# Mutating a minibinder against a Deinococcus guanylyltransferase

The target is a probable molybdenum cofactor guanylyltransferase from Deinococcus.

Target sequence: MPGPRPPLPLAAAITAGGQSRRFGQDKALYRVDGVPMLERVAASLQACAPRLLIAPPGRYDLPGWTVTPDLRPGLGPLAGLEAALTALPQGAEWVAYSAVDLPYLTARYWALLHAAVTPGAQAVVGRDGEGRGQPLAALYHRSALGAVQAHLDRQDLRMRSLLDALQVQAVMWPQVRDAAPLAFTNLNRPPA

Starting binder sequence: MSTVEEQARRLAEELRRRNPDGEVEVDIIRHNGNVVAVVILTRNGREVDARFFSGTEEEERRRQ

Co-folded model of the target and the binder:
């Protein structure tokens, strides 16, 4: 007789190893209300285990996160996802995958995506108020690895192209807004 | 035997006792027949810890 499920073995990965030097600044270390963006995003993922930081060794100090370098440096967040899915331990099926420039993500946002998992889904993606899926604030199933690698092999680095090849469960904006209205607010440009 | 909500509230009581300077919230999210209870510890306006408990609505009804 099945009891209440323990938390899914939901891993987390933050991609911070790409070309993040816009305007001569490392976005991951830019502070929002006194806290580096990397640390804000990491706080939203504290319920997850293991926690993987996709970054070059030694670039960041983030206690409780295991540094996992990109397998293919310079190929952006798709390569980061390859690294995250490759690093999943046996028994972990899903990874919550985030960029660093979403400092207003919350545990409630990730819980909403976790609740939206359906049989056969390969990704769970929240949509913003304009209906756009957010691939860098999404869950990915380990079965997506083959598609990720195939897209990388043919140098199709677009996250949208990956999602078109996957079985995607979307979470629509009204549910996202109720749980985390600022989840997709990013900081693409440092304030003066 | 416990529902995910009961498990979450029990954890929340423990966290409040251990963290008198913090605030603890419990939220229940239902989607696609799934239930996720979320326990969030906040300190100084910031999330510092969280835990999920998950199950299905059918499982939860059987346990009530």
């Amino acid at each position: 007789m099945p009891g209440p499920r323990p938390p899914l073995p939901l891993a987390a990965a933050i991609t911070a190893g790409g070309q993040s030097r816009r305007f001569g600044q490392d976005k991951a270390l830019y502070r929002v209300d006194g806290v580096p963006m990397l640390e804000r995003v990491a706080a939203s993922l504290q319920a997850c285990a293991p926690r993987l930081l996709i970054a070059p060794p030694g670039r960041y100090d983030l206690p409780g996160w295991t540094v996992t370098p990109d397998l293919r440096p310079g190929l952006g967040p798709l390569a980061g996802l390859e690294a995250a899915l490759t690093a999943l331990p046996q028994g972990a099926e899903w990874v919550a995958y985030s960029a660093v420039d979403l400092p207003y993500l919350t545990a409630r946002y990730w819980a909403l995506l976790h609740a939206a998992v359906t049989p056969g889904a390969q990704a769970v993606v929240g949509r913003d108020g304009e209906g756009r899926g957010q691939p860098l604030a999404a869950l990915y199933h380990r079965s997506a690895l083959g598609a990720v690698q195939a897209h990388l092999d043919r140098q199709d680095l677009r996250m949208r192209s990956l999602l078109d090849a996957l079985q995607v469960q979307a979470v629509m904006w009204p549910q996202v807004r109720d749980a985390a209205p600022l989840a997709f607010t990013n900081l693409n440009r440092p304030p003066a | 035997m416990s529902t995910v909500e009961e498990q979450a509230r029990r954890l929340a009581e423990e966290l409040r006792r251990r963290n008198p300077d913090g605030e603890v919230e419990v939220d229940i999210i239902r989607h696609n027949g799934n239930v996720v209870a979320v326990v969030i510890l906040t300190r100084n306006g910031r999330e510092v810890d969280a835990r999920f408990f998950s199950g299905t609505e059918e499982e939860e009804r059987r346990r009530q």

All structures and binding changes here are computed, not measured, and reflect how a model rates each variant's interface.

## Step 1: G33Y

Q: Binder G33 sits in a loop and makes no lasting contact with the target. What does G33Y do?

A: Affinity is expected to stay about the same, so the starting design remains the parent sequence. Y33 finds no stable partner either, and neighboring N32 loses its contact with target T118. The added ring probably has nothing to rest against.

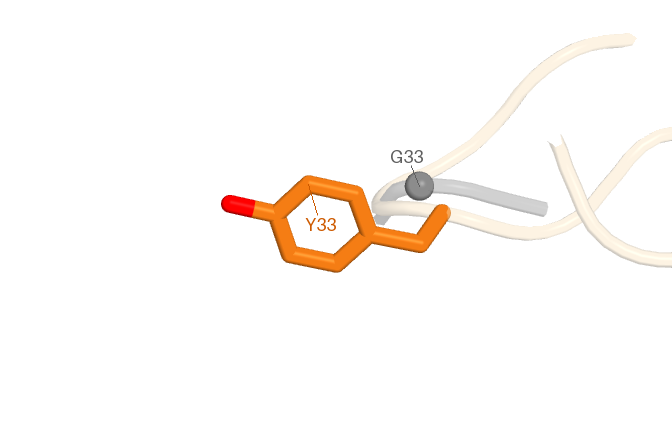
G33Y, with the old residue in gray and the new one in orange; target residues, blue in these close-ups, are too distant to appear here. Only one of the repeated predictions is pictured each time, with dashes for its possible hydrogen bonds; the text counts only contacts that most of the models share.

## Step 2: D27F

Q: D27, on the binder's first strand, forms a salt bridge with target R108. How does D27F fare?

A: The variant is predicted to bind more tightly and becomes the parent sequence. F27 lies against R108, while binder I29 and V38 gain contacts with target A115 and A107, respectively. An aromatic ring can cover arginine's long chain and flat charged end, which may be worth more here than a salt bridge competing with water.

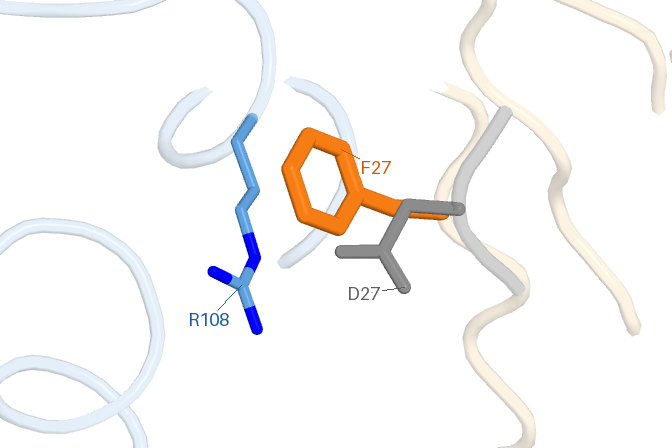
D27F beside target R108.

## Step 3: E47V + E59W

Q: On the binder's third strand, E47 contacts target T106 and hydrogen-bonds to target Q46 and the A107 backbone. Binder E59, in the second helix, only grazes target R5. What follows from E47V + E59W?

A: The calculation disfavors the pair, and the parent sequence is kept. V47 touches target A43 and Q46 but makes no hydrogen bonds, and W59 still only grazes R5. Despite some gains elsewhere, binder I29 and V38 lose contacts along the target's A107–A115 helix. Losing the glutamate's hydrogen bonds is a plausible cause, though neither mutation is tested alone.

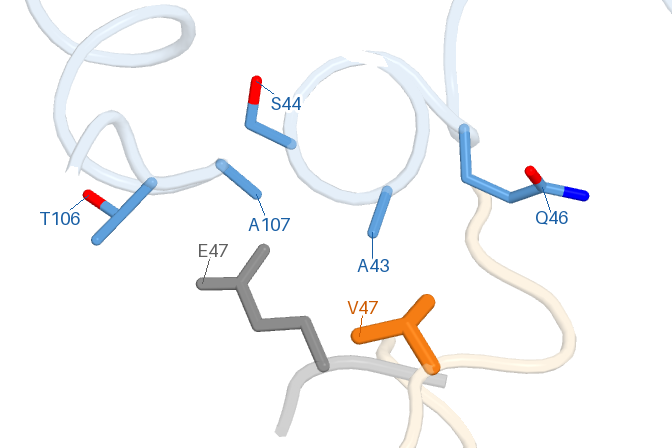
E47V among target A43, S44, Q46, T106 and A107.

## Step 4: R46E + D49K

Q: Binder R46 hydrogen-bonds to the backbone of target D33 and touches target V35. Further along the third strand, D49 brushes target Q46. What happens when R46E + D49K reverses both charges?

A: This variant is expected to be a weaker binder and is set aside. E46 loses the hydrogen bond and hardly reaches V35, while K49 remains marginal. Glutamate cannot donate a hydrogen bond as arginine does, and it brings negative charge toward D33. That suggests R46E is responsible, but the pairing leaves it unproven.

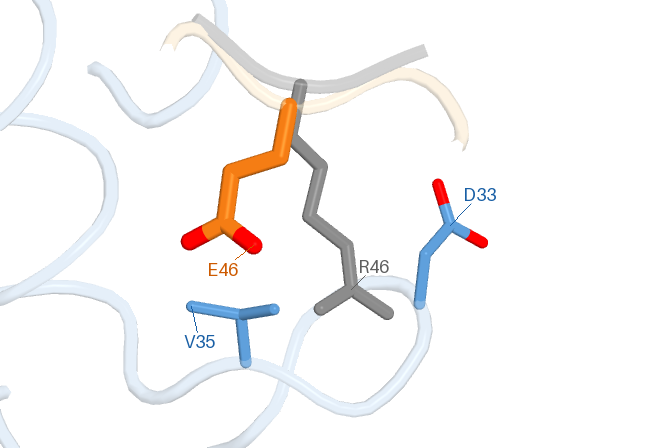
R46E with target D33 and V35.

## Step 5: A50D

Q: A50, on the binder's third strand, lightly touches target Q46, A47 and A107. What is the effect of A50D?

A: The mutation is expected to reduce affinity sharply, so the parent sequence stays. D50 contacts the same residues more closely and hydrogen-bonds to the backbone of Q46 and A47. The cost of squeezing a larger, charged group into a tight space and stripping away its water probably outweighs those bonds.

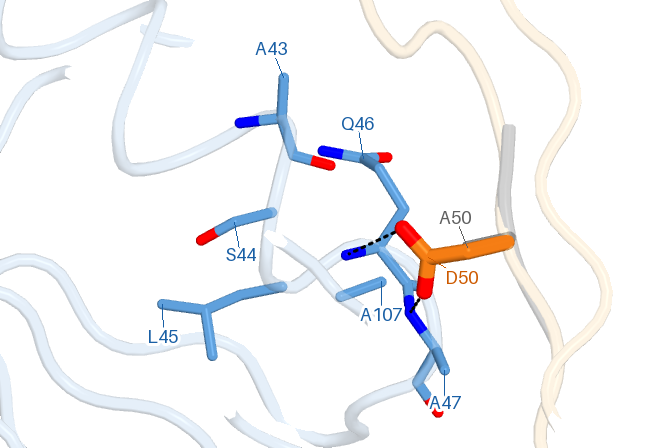
A50D near target Q46, A47 and A107.

## Step 6: V36A + R51Y

Q: V36, on the binder's second strand, rests against target A111, H114 and A115. Binder R51, on the third strand, just reaches target A47. How does V36A + R51Y compare with the parent sequence?

A: It is predicted to bind far more weakly and is dropped. A36 only skims A111 and A115, Y51 has no persistent contact, and binder I29 loses target A115. Trimming valine likely leaves a gap against the alanine-rich helix, although R51Y may also contribute.

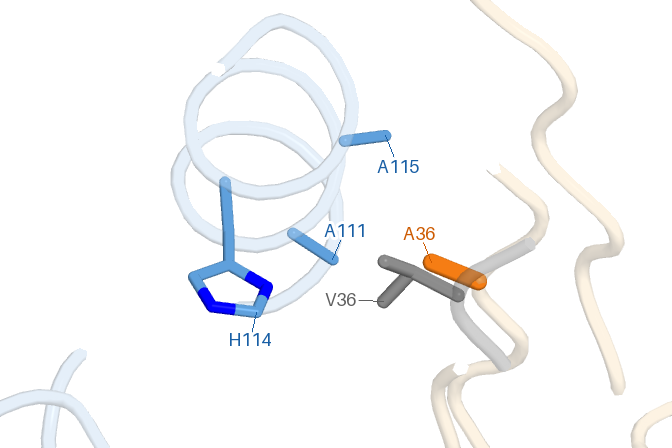
V36A facing target A111, H114 and A115.

## Step 7: F27Y

Q: Binder F27 lies against target R108. What comes of adding a hydroxyl with F27Y?

A: The calculation shows no clear preference, so F27 stays. Y27 makes the same contact with R108. The ring seems to be the useful feature, with the hydroxyl adding little.

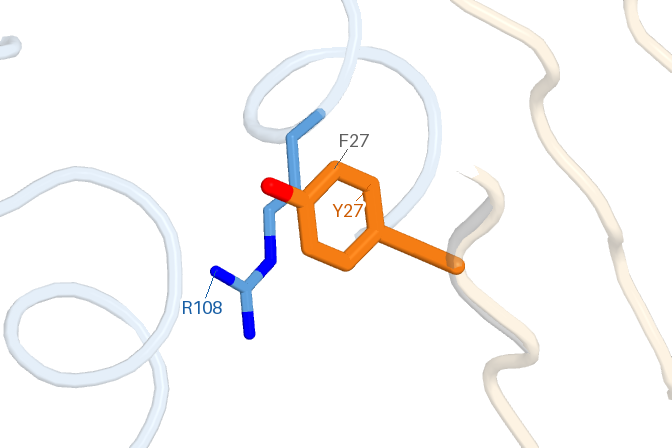
F27Y next to target R108.

## Step 8: N34M

Q: N34, on the binder's second strand, touches target A115 and hydrogen-bonds to the backbone of A115 and V117. What does N34M do?

A: The result is expected to be a much weaker binder, and N34 is retained. M34 makes only glancing contact with those residues. Backbone groups at the end of a helix often need hydrogen-bond partners, so asparagine's amide probably provides an anchor that methionine cannot.

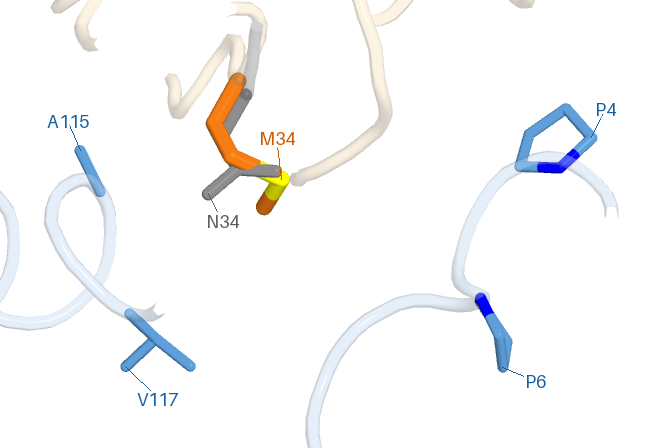
N34M with target P4, P6, A115 and V117.

## Step 9: F52Y

Q: F52, on the binder's third strand, nestles among target L8, A47, W110 and A111. How does F52Y fare?

A: The variant is predicted to bind more weakly, leaving the parent sequence unchanged. Y52 keeps A47 and A111 and hydrogen-bonds to the A107 backbone, but loses L8 and W110. Binder V38 also loses its contact with target A107. Accommodating the hydroxyl may pull the ring out of its best position in this nonpolar pocket.

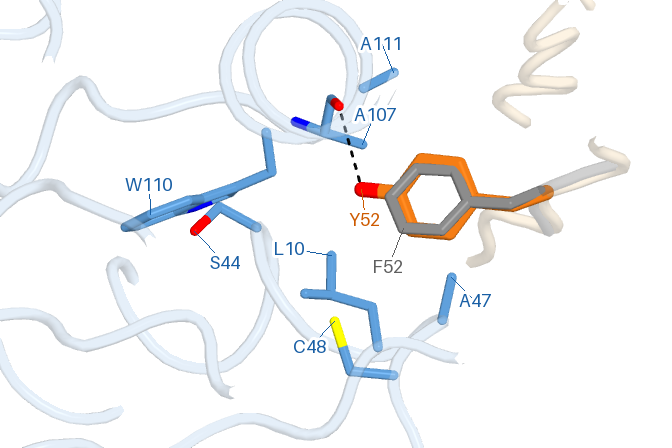
F52Y among target L10, A47, A107, W110 and A111.

## Step 10: D49G

Q: Binder D49 makes only slight contact with target Q46. What happens when D49G removes its side chain?

A: Little change in affinity is expected, and the parent sequence is kept. G49 is just as marginal a neighbor of Q46. The aspartate appears dispensable, which fits the suspicion that R46E matters more in step 4.

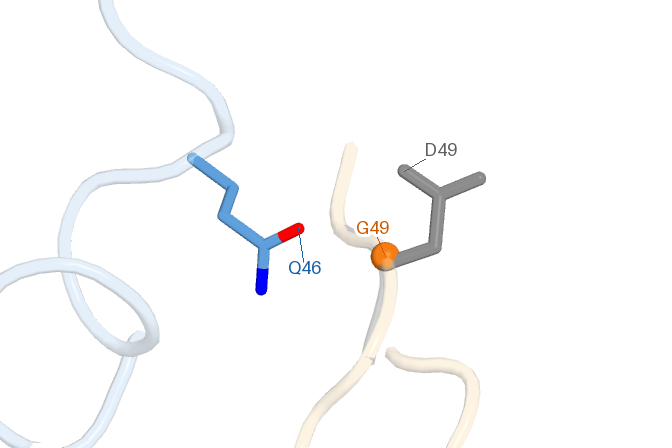
D49G near target Q46.

## Step 11: N32L

Q: N32, in the loop between the binder's first two strands, contacts target T118. What is the effect of N32L?

A: The variant is predicted to bind about as tightly as the parent sequence and is not adopted. L32 reaches target A116 and Q169 as well as T118. The added contacts bring no clear benefit, perhaps because they lie at the exposed rim of the interface.

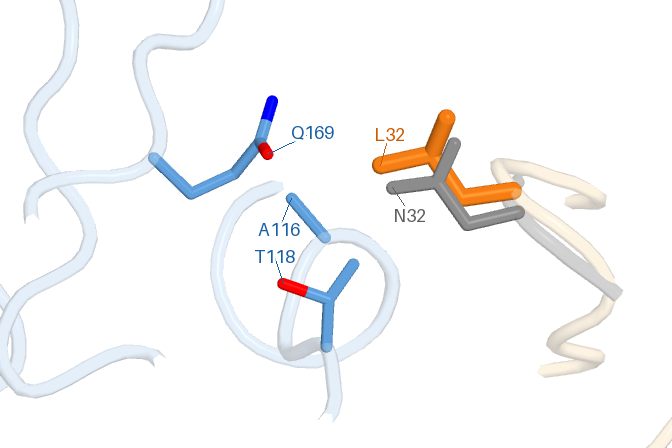
N32L with target A116, T118 and Q169.

## Step 12: H31M + A50S

Q: H31, on the binder's first strand, touches target A115 and A116, while binder A50 sits lightly against target Q46, A47 and A107. What follows from H31M + A50S?

A: The pair is expected to enhance affinity, and this variant becomes the parent sequence. M31 keeps the histidine's contacts and adds target L112 and Q175, while S50 hydrogen-bonds to the target A47 backbone. Elsewhere, binder E25 gains a salt bridge to target R108, F27 reaches target A179 and N32 touches target A116, though I29 loses target A111.

Flexible methionine may fit the nonpolar patch better, and serine offers a hydrogen bond without much bulk or any charge. Either mutation, or both, could explain the gain.

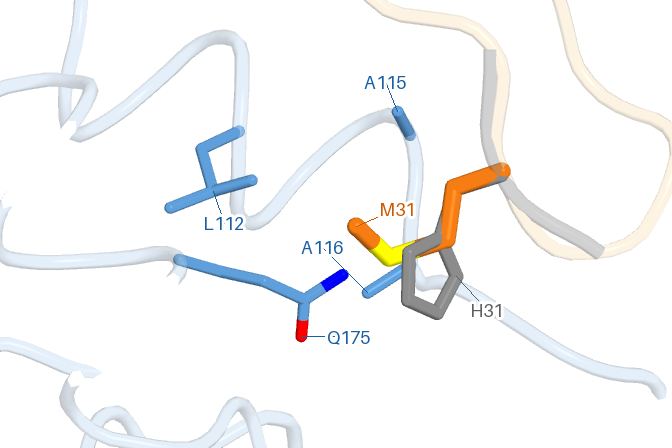
H31M among target L112, A115, A116 and Q175.

## Step 13: F52M

Q: In the parent sequence, binder F52 contacts target L10, A47, W110 and A111. What does F52M do?

A: The calculation favors neither version, so F52 remains. M52 keeps A47 and A111, gives up L10 and W110, and adds target H114. Together with step 9, this suggests that the pocket values a sizable nonpolar side chain more than a ring as such.

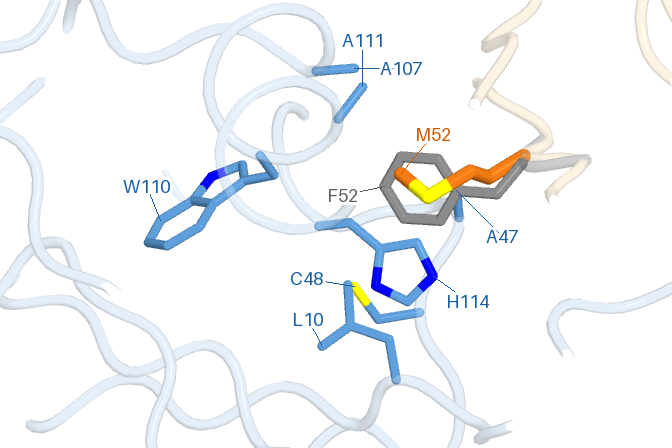
F52M surrounded by target L10, A47, W110, A111 and H114.

## Step 14: S50I

Q: Binder S50 hydrogen-bonds to the backbone of target A47. How does S50I fare?

A: A large drop in affinity is predicted, and S50 stays. I50 presses against target Q46, A47 and A107 without the hydrogen bond. Binder I29 and F52 gain contacts, but E25, F27 and V38 lose theirs with target R108, A179 and A107, respectively. Alanine lacks that hydrogen bond too and is tolerated, so bulk is the likelier problem: isoleucine may wedge the surfaces out of alignment.

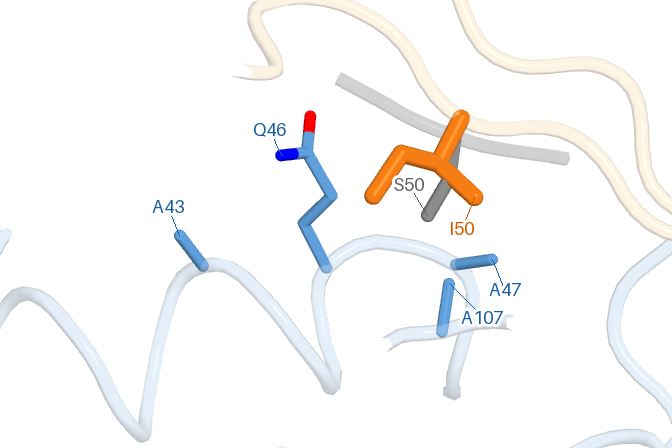
S50I with target A43, Q46, A47 and A107.

## Step 15: R9E + G33Y

Q: Neither R9, in the binder's first helix, nor G33, in its loop, holds a contact with the target. What comes of R9E + G33Y?

A: Predicted binding is essentially unchanged, and the parent sequence is kept. E9 stays clear of the target, while Y33 now touches target T118 and P119. Binder I29 regains target A111, but the E25 salt bridge, the F27 contact with target A179 and the N32 hydrogen bond to target A116 disappear. The gains and losses may cancel.

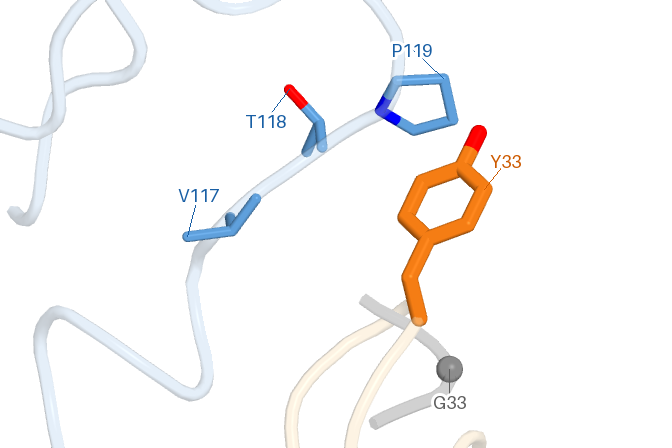
G33Y near target V117, T118 and P119.

## Step 16: G33Y + G55L

Q: Binder G33 has no regular partner on the target, and G55, on the third strand, brushes target P6. What is the effect of G33Y + G55L?

A: The variant is expected to be neither a stronger nor a weaker binder, so the parent sequence stands. Y33 again meets T118 and P119, L55 makes no lasting contact, and binder S54 gains a hydrogen bond to target H114. The shifts at binder E25, F27, I29 and N32 repeat those of step 15, suggesting that the tyrosine trades one set of contacts for another.

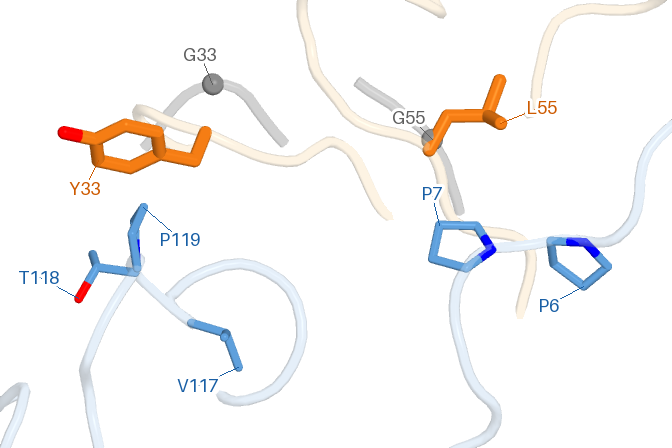
G33Y + G55L with target P6, P7, V117, T118 and P119.

## The final design

The best design comes from step 12 and carries D27F + H31M + A50S. It is predicted to bind far more tightly than the starting design, with a confidently modelled interface.

Final binder sequence: MSTVEEQARRLAEELRRRNPDGEVEVFIIRMNGNVVAVVILTRNGREVDSRFFSGTEEEERRRQ

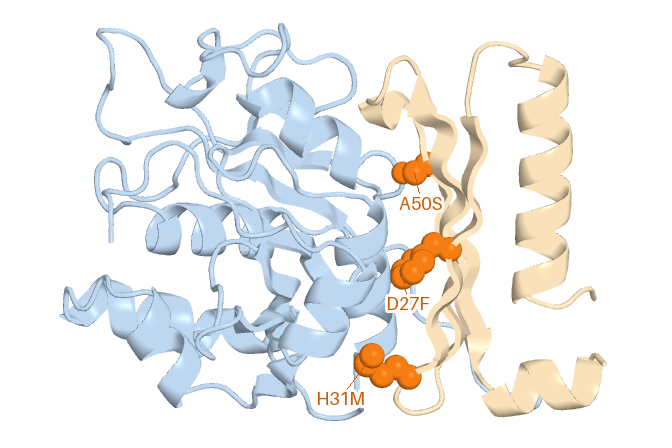
The final complex, with the target in pale blue, the binder in pale orange and the side chains that differ from the start as orange spheres.

## What this target wants from a binder

The predictions favor a largely nonpolar sheet laid over the target's A107–A116 helix. Binder I29, M31, V36, V38 and I40 supply that surface, although I29, V38 and I40 are never mutated here. Position 27 does best with an aromatic ring against target R108, either phenylalanine or tyrosine. Position 52 suits phenylalanine or methionine near target A47 and A111, and position 50 calls for a small residue, alanine or serine.

Around this core, the calculation favors keeping polar groups that reach the target backbone. The clearest case is binder N34, at target A115 and V117. Binder E47, at target A107, and R46, beside target V35, also look worth keeping, though that evidence comes from paired mutations.

The changes to avoid, by these predictions, are bulk or negative charge at binder position 50, a hydroxyl on the ring at 52, loss of the amide at 34 and probably a smaller side chain at 36. The substitutions at 9, 32, 33 and 55, like glycine at 49, make little predicted difference. Extra contacts alone are a poor guide: the model appears to reward side chains whose size and polarity match their site.